The binder covered a patch of a bacterial methylated-DNA--[protein]-cysteine S-methyltransferase, a DNA repair protein, where a short, largely nonpolar turn joins two strands and charged side chains line the rim. Binding changes were judged from predicted complexes, so all structures and outcomes were computed rather than measured.

Target sequence: MQEISFKYNIFLTAWGWAGLVAGQEGLRILVLPEERKEDVLVKIKKELKYNNLIEEKGGWEDLIKDIKEYFTGKKVDFSNWQLDLNEYTDFQKSILQIVKKIPYGKIQTYKKVAEAANYPKAYRAVGNTMAHNPIPLIIPCHRVIGSNGKLVGFSASGGIVLKQKMLDLESEIQAK

Starting sequence of the 66-residue, three-helix minibinder: QETEEEEETRPLQEVIAFWINLIKSQLAKGRLAKAKDASRALLRFMARNGQEDPAKSAFLRDVVAR

This is the structural model for those sequences.
């Protein structure tokens, strides 16, 4: 792809350093908390290699405030943020839009997400779409689980562990 | 205008203080396993961000050892 410049911001949350990347149509990437600021930038560069990156602090203050509040345990609704999903197929967009509406503290299964998107037999493809979600938290893939209650994770470092921690934060499934 | 290091240190100290208070609250509620996990994570976070503090580290290590 040509000479697209992407504006990014790296900011501190209670769980560590997070990042966001603006696209032309809205938020394009969210990097979930990492232990070091430098680790966030590495992930952004890996997602957007061959593209120009410009650090820009302004323009996202309300979203950043909401993300910081989420990681302190506050109930936050991210459903109304404009997202840049231009690189996704119509099927993937349908899945992401259904998942985007799953409320704080609620969960859904891959099967039910597929059914809600009018693709009732495509729950494995829902799983694949969730594994490549570029905007976690805002599109709450951590709220989509297997029918047996197990996290269907991939071997990416930190993925399943972070997903479980986000579910625990939301406390809906927590046993006392 | 603050240096880049000072700008990052203030937010880091605020996050650390938030977690110290949360860990104390978890201990008061008898949630020892959660307090230990959070203490281990916070010790690592402090070290990796250059925010070691002898008093806070001693407290956190004590929680972990319980």
């Amino acid at each position: 792809m040509q000479e697209i410049s992407f504006k990014y911001n790296i900011f501190l949350t209670a769980w560590g350093w997070a990042g966001l990347v603006a696209g032309q149509e809205g938020l394009r990437i969210l990097v979930l908390p990492e232990e070091r600021k430098e680790d966030v930038l590495v992930k952004i560069k890996k997602e957007l290699k061959y593209n120009n990156l410009i650090e820009e602090k302004g323009g996202w203050e309300d979203l950043i405030k909401d993300i910081k509040e989420y990681f302190t345990g506050k109930k936050v609704d991210f459903s109304n943020w404009q997202l840049d999903l231009n690189e996704y197929t119509d099927f993937q967009k349908s899945i992401l839009q259904i998942v985007k509406k799953i409320p704080y503290g609620k969960i859904q299964t891959y099967k039910k997400v597929a059914e809600a998107a009018n693709y009732p037999k495509a729950y494995r493809a829902v799983g694949n779409t969730m594994a490549h979600n570029p905007i976690p938290l805002i599109i709450p893939c951590h709220r989509v689980i297997g029918s047996n209650g197990k996290l269907v994770g991939f071997s990416a470092s930190g993925g399943i562990v972070l997903k479980q921690k986000m579910l625990d934060l939301e406390s809906e499934i927590q046993a006392k | 205008q603050e240096t880049e290091e000072e700008e990052e240190t203030r937010p880091l100290q605020e996050v650390i203080a938030f977690w110290i208070n949360l860990i104390k609250s978890q201990l008061a509620k008898g949630r020892l396993a959660k307090a230990k996990d959070a203490s281990r994570a916070l010790l690592r976070f402090m070290a990796r961000n250059g925010q070691e503090d002898p008093a806070k580290s001693a407290f956190l290590r004590d929680v972990v050892a319980r």

In the starting model, binder helix 1 lay across the turn. Its L12 rested on target L12 and W17, V15 on target L12 and A14, and F18 on target A14 and T72, while W19 hydrogen-bonded to the backbone of target A14 and E8 paired with target K37. From binder helix 2, R44 and R48 formed salt bridges with target E35, F45 leaned on target L12, and N49 hydrogen-bonded to target W17 and the backbone of target E35. Each design was made from, and compared with, the best one so far, called the baseline. Residues belong to the binder unless marked as the target's.

## Design 1: Positions 1, 8 and 55

Q1->N, E8->T and A55->E together left predicted binding about the same. Positions 1 and 55 had no lasting target contact before or after. Threonine at position 8 gave up the salt bridge to target K37, which suggested that this pair was dispensable in the starting design. The mutations were not kept.

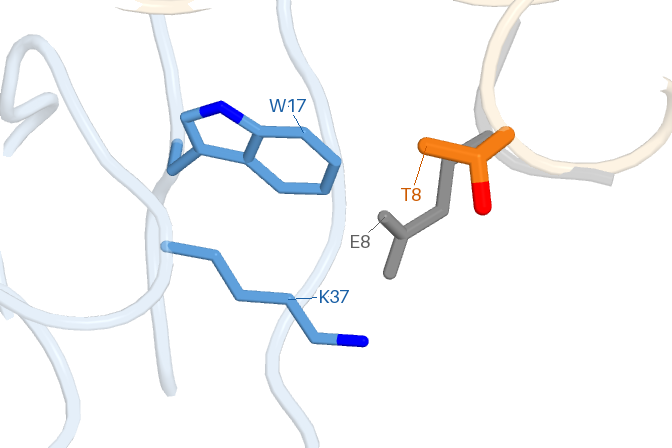
E8->T beside target W17 and K37, with the old side chain in gray, the new one in orange and target residues in blue. Throughout, dashed lines are the polar contacts of just the one model drawn; only those that persist from model to model count as bonds in the text.

## Design 2: Position 34

K34->N, in helix 2, produced a predicted loss and was discarded. The binder could no longer be placed reliably on the target, although the lysine had made no persistent contact there. The mutation removed a positive charge and introduced a residue less suited to helices, but the contacts themselves did not explain the result.

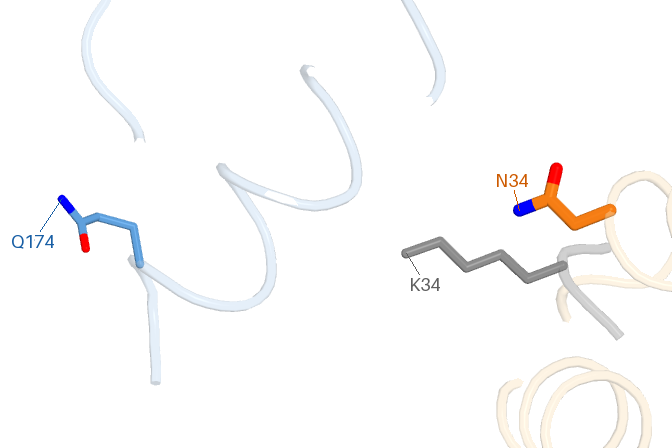
K34->N, shown with target Q174.

## Design 3: Position 11

With P11->M in helix 1, the modelled interface improved. Proline had only grazed target L12, whereas methionine packed against it, and R44 gained packing on target E35. The added contact may have helped, as may the removal of proline, which lacks the backbone NH used in helical hydrogen bonding. This design became the baseline.

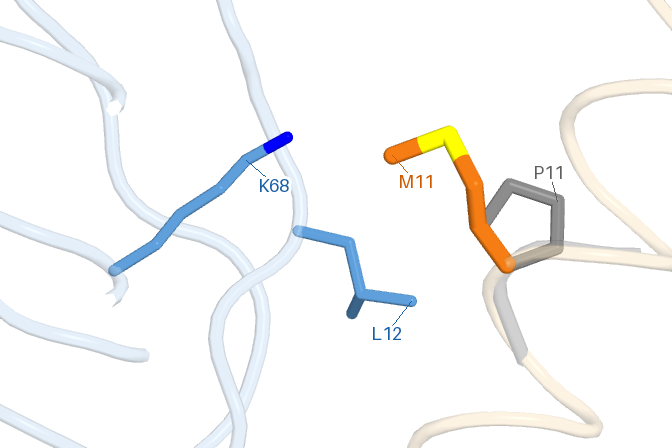
P11->M next to target L12 and K68.

## Design 4: Positions 8, 12 and 18

Combining E8->D, L12->F and F18->S gave a large predicted loss. In the baseline, E8 had met target W17 and K37, binder L12 had covered target L12 and W17, and F18 had lain against target A14 and T72. The variant had no dependable pose. A shorter acid, a bulkier hydrophobe and the removal of an aromatic ring could each have disturbed this face of helix 1, and none was retained.

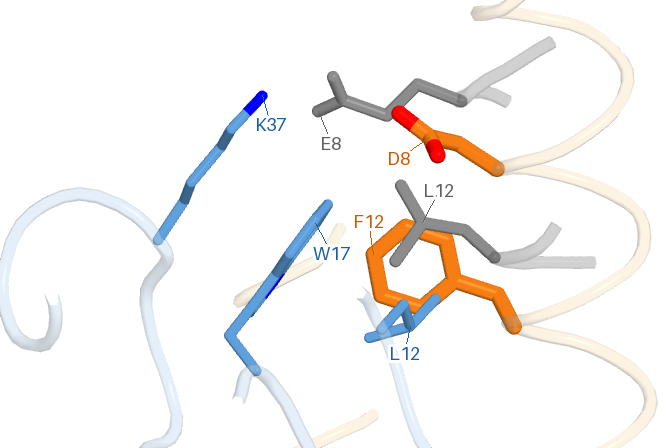
Binder L12->F and E8->D with target L12, W17 and K37.

## Design 5: Positions 7, 11 and 45

E7->K, M11->E and F45->L brought a predicted gain, and all three were carried forward. Neither residue at position 7 engaged the target. E11 traded methionine's packing for light contact with target L12 and K68, while L45 still brushed target G16 and E35 but no longer reached target L12 or W17. An acid near target K68 may have been favorable, though no mutation was isolated. Close nonpolar packing at position 11 was evidently not required.

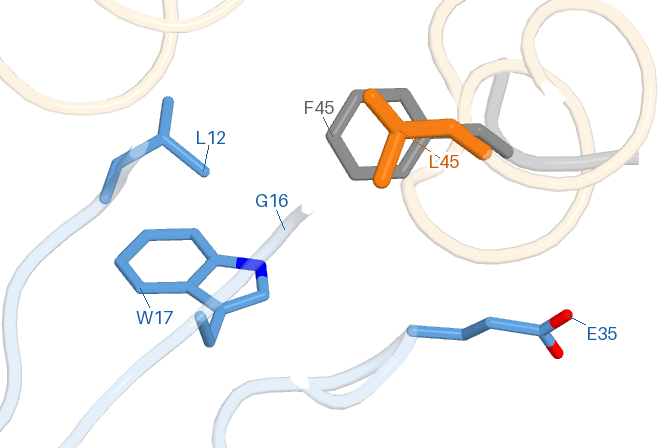
F45->L among target L12, G16, W17 and E35.

## Design 6: Positions 15, 19 and 34

After V15->L, W19->V and K34->N, the modelled interface deteriorated sharply, and the baseline stood. V15 had fitted against target L12 and A14, W19 had bonded to the backbone of target A14, and K34 in this baseline had paired with target E172. The variant's placement was uncertain. Valine has no side-chain hydrogen-bond donor and asparagine no charge, so either could have contributed, and K34->N had already been unfavorable alone.

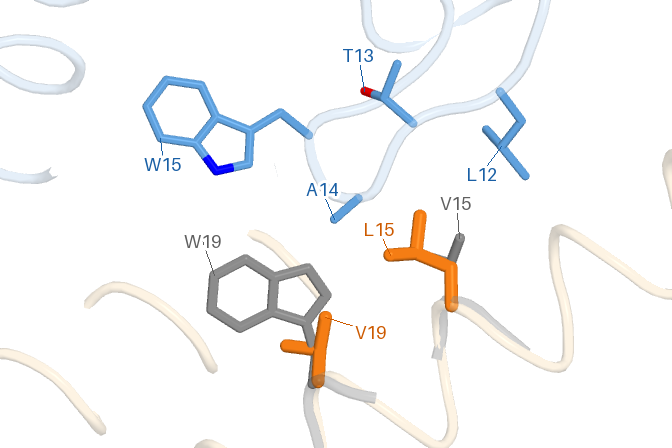
V15->L and W19->V near target L12, T13, A14 and W15, with the variant laid onto the baseline pose.

## Design 7: Positions 8, 18 and 44

The set E8->K, F18->N and R44->K caused a large predicted loss and was dropped. No reliable binding mode remained to inspect. Lysine at position 8 would face the like charge of target K37, and asparagine would replace the ring that had covered target A14 and T72. Position 44 stayed positive but lost the guanidinium group that had paired with target E35. These possible costs could not be separated.

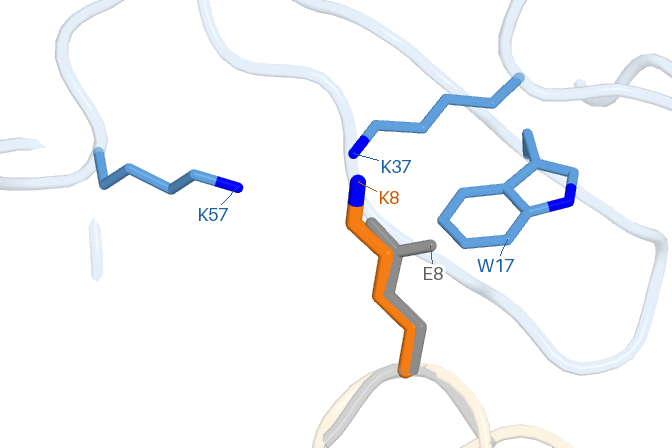
E8->K with target W17, K37 and K57, the variant superimposed on the baseline pose.

## Design 8: Positions 11, 14 and 55

E11->L, E14->A and A55->K made the modelled interface much worse, so none was adopted. Leucine kept a glancing contact with target L12 but lost the one with target K68, and positions 14 and 55 had no stable target partner in either design. Such small contact changes did not account for the size of the loss. All three mutations made the binder more positive, which might be unfavorable near the target's lysines.

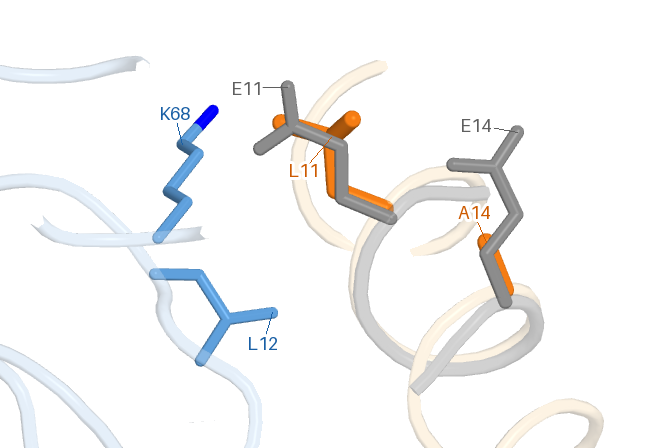
E11->L and E14->A, shown with target L12 and K68.

## Design 9: Positions 15, 19 and 49

Introducing V15->W, W19->M and N49->H led to a large predicted loss, and the design was set aside. It adopted no well-defined position on the target. Tryptophan added bulk where valine had met target L12 and A14, and methionine could not donate W19's hydrogen bond. Histidine may also have failed to match the geometry of N49's bonds to target W17 and the target E35 backbone.

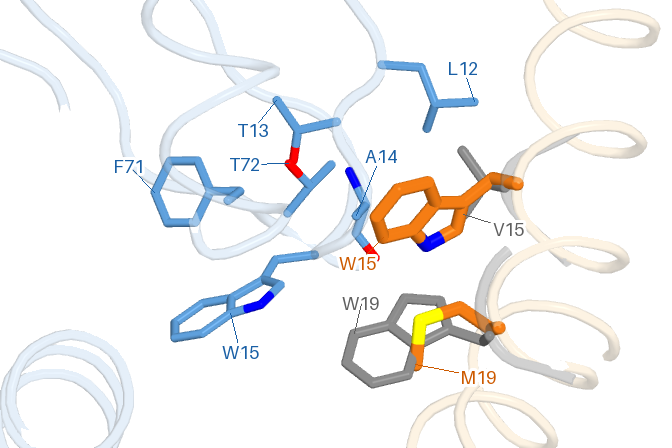
V15->W and W19->M laid onto the baseline pose, with target L12, T13, A14, W15, F71 and T72.

## Design 10: Position 55

On its own, A55->E had no appreciable effect on predicted binding. This helix 3 position made no sustained target contact as alanine or as glutamate, in agreement with design 1. The baseline kept alanine.

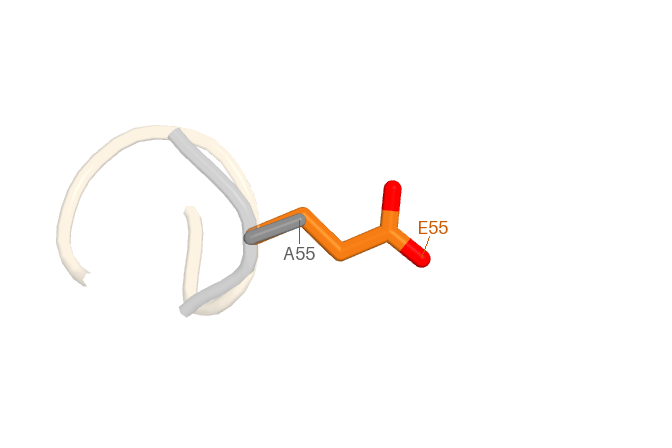
A55->E, with no target residue near enough to be drawn.

## Design 11: Positions 26, 41 and 57

When Q26->R, A41->D and S57->I were combined, the modelled interface improved. Alanine 41 in helix 2 had lacked a target partner, but aspartate formed a salt bridge with target K165. Positions 26 and 57, in helices 1 and 3, remained without regular contact. The new charge pair was the likeliest explanation, although it was not tested alone. All three mutations entered the baseline.

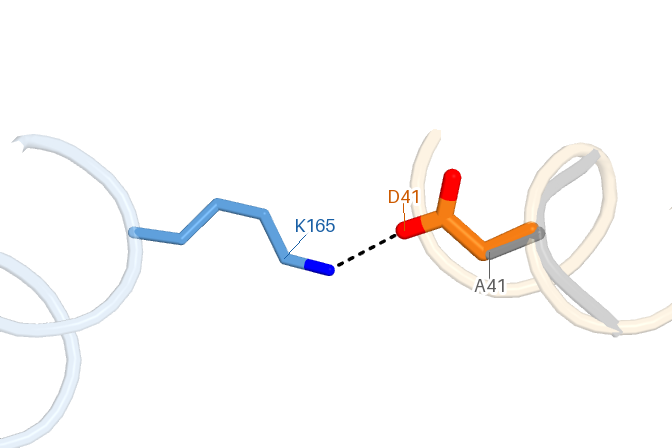
A41->D beside target K165.

## Design 12: Positions 7, 11 and 41

K7->A, E11->L and D41->S resulted in a large predicted loss and were not kept. The binder's location became unclear. K7 had held no target contact, whereas E11 had lain lightly against target L12 and K68, and D41 had paired with target K165. Removing acids near these lysines was a plausible cause, consistent with design 8, which also contained E11->L.

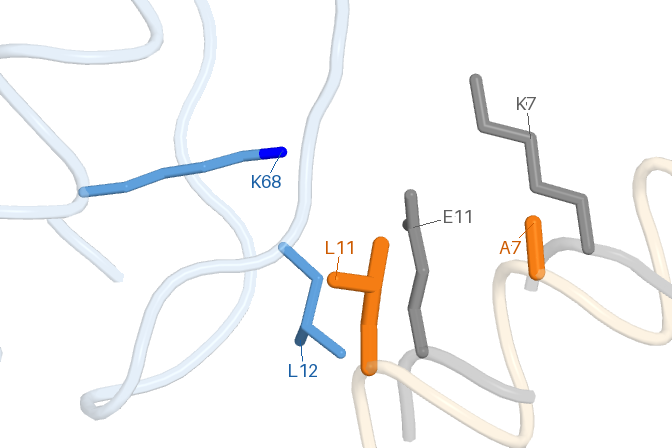
E11->L and K7->A with target L12 and K68.

## Design 13: Position 64

V64->A left the modelled interface essentially unchanged. Neither side chain made lasting contact with the target from this site near the end of helix 3, so trimming it removed no evident interaction. Valine stayed in the baseline.

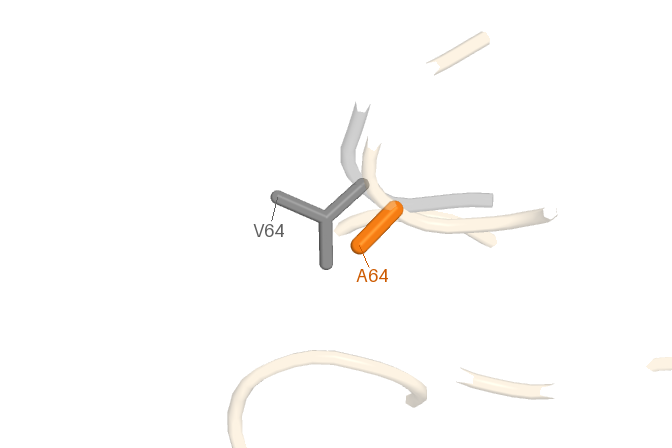
V64->A, with no target residue within drawing distance.

## Design 14: Positions 11, 26 and 48

With E11->S, R26->I and R48->N, the modelled interface deteriorated, and the baseline was retained. Serine still skimmed target L12 but not target K68, and position 26 remained unengaged. N48 preserved the packing on target E35 and R36, with a hydrogen bond to target E35 in place of the salt bridge. Elsewhere, E4 lost a salt bridge to target K57. Weaker charge pairing may have outweighed any relief from removing R48's positive charge beside target R36.

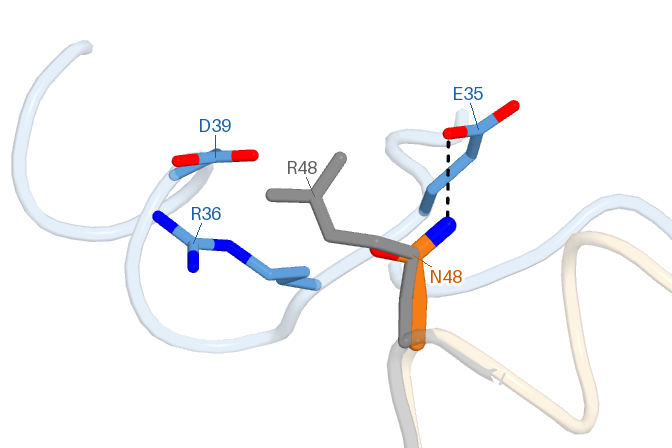
R48->N near target E35, R36 and D39.

## Design 15: Positions 8, 18 and 45

E8->F, F18->N and L45->I together gave a large predicted loss and were discarded. The complex could not be modelled with confidence. E8 had packed against target W17 and K37 and paired with the latter, F18 had covered target A14 and T72, and L45 had been only marginally involved. Every design with a small polar residue at position 18 had fared badly, pointing to a need for nonpolar bulk there, but each had also changed E8.

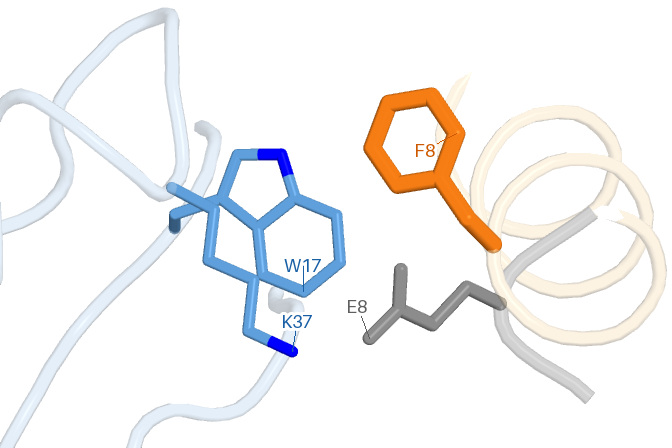
E8->F beside target W17 and K37.

## Design 16: Position 19

The single mutation W19->I caused a large predicted loss, so tryptophan was kept. Its indole had both rested on target A14 and hydrogen-bonded to that residue's backbone, and with isoleucine no trustworthy pose emerged. Isoleucine is nonpolar but shorter and lacks a side-chain donor, suggesting that hydrophobicity alone was insufficient here.

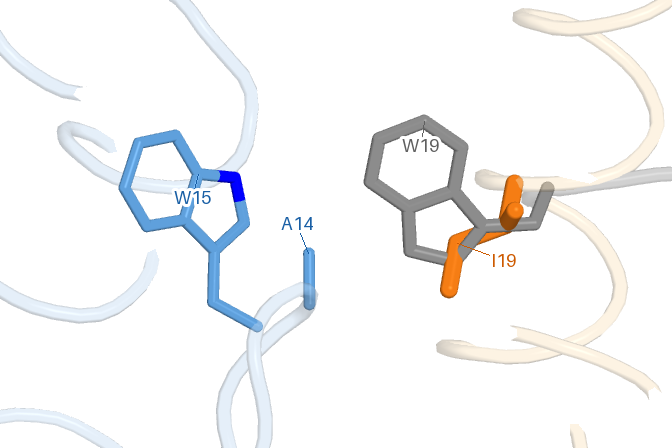
W19->I with target A14 and W15.

## Design 17: Positions 12, 15 and 48

L12->F, V15->W and R48->Q yielded a predicted loss and were not carried forward. The binder shifted: F12 lost leucine's contact with target L12, W15 spread over target L12, T13 and A14, and Q48 only grazed target E35. E11 gained a salt bridge to target K68, F18 reached target L169, and W19 packed against target W15. These additions apparently did not offset the losses, which included E4's pairing with target K57 and E8's packing on target W17 and K37.

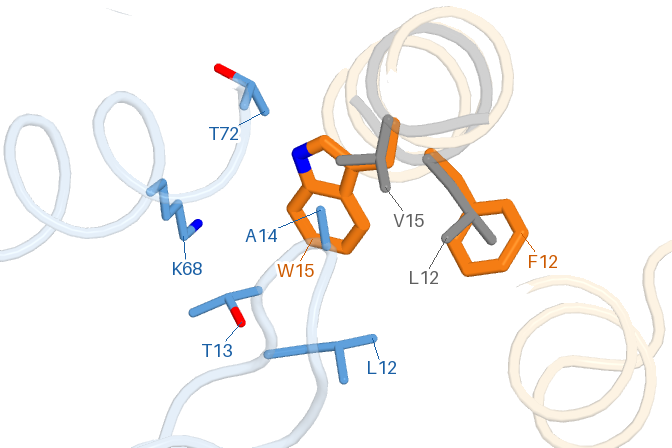
Binder V15->W and L12->F with target L12, T13, A14, K68 and T72, the old binder laid onto the new pose.

## Design 18: Positions 7, 19 and 48

After K7->A, W19->R and R48->K, predicted binding was about level with the baseline, which stayed in place. Position 7 still had no target partner, and K48 kept the packing on target E35 and R36 without the salt bridge. R19 lost tryptophan's packing but preserved the hydrogen bond to the target A14 backbone. Since valine, methionine and isoleucine had all appeared here in large losses, a long side chain with a donor seemed to be the important feature.

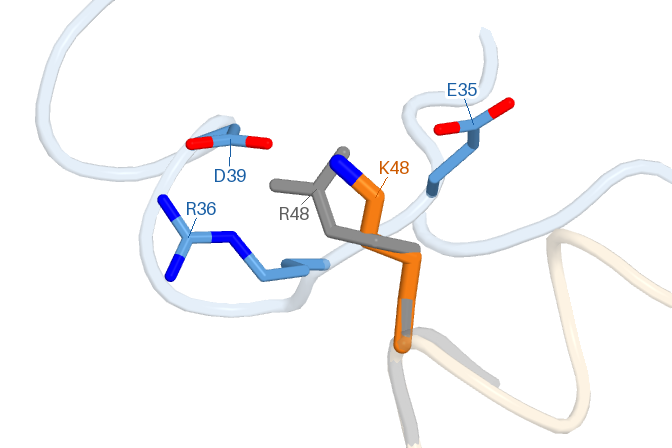
R48->K near target E35, R36 and D39.

## The final design and the target's preferences

Design 11 was the best overall, with a confidently modelled interface and a large predicted gain over the start. It carried E7->K, P11->E, Q26->R, A41->D, F45->L and S57->I.

Final sequence: QETEEEKETRELQEVIAFWINLIKSRLAKGRLAKAKDASRDLLRLMARNGQEDPAKIAFLRDVVAR

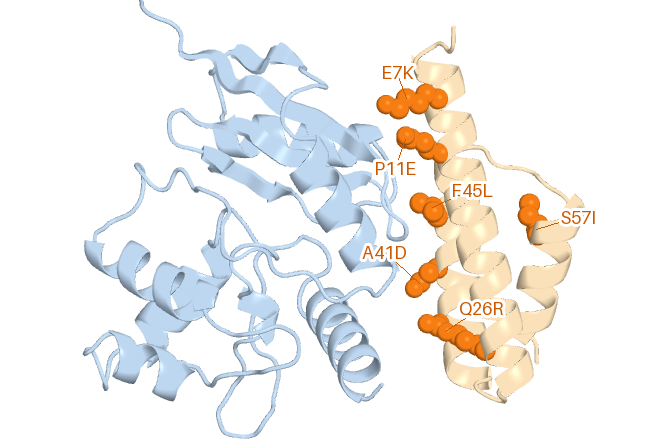
The whole final complex, with the target in pale blue, the binder in pale orange and side chains that differ from the start as orange spheres.

The predictions favored a nonpolar helix face over target L12, A14 and T72, with modest aliphatic side chains at binder positions 12 and 15 and an aromatic ring at 18. Position 19 called for a long donor, tryptophan or arginine, able to reach the target A14 backbone, while N49 supplied hydrogen bonds to target W17 and the target E35 backbone.

Around this center, they favored complementary charges. Binder E4, E8 and D41 paired with target K57, K37 and K165, respectively, and E11 lay near target K68. Binder R31 paired with target E172, and R44 and R48 with target E35, although the salt bridges at positions 8 and 48 were each lost in a design that held level.

The clearest changes to avoid were isoleucine at 19 and asparagine at 34, each unfavorable alone. On the less direct evidence of combined mutations, the predictions also disfavored extra bulk at 12 and 15, small polar residues at 18, and removal of the acids at 11 and 41.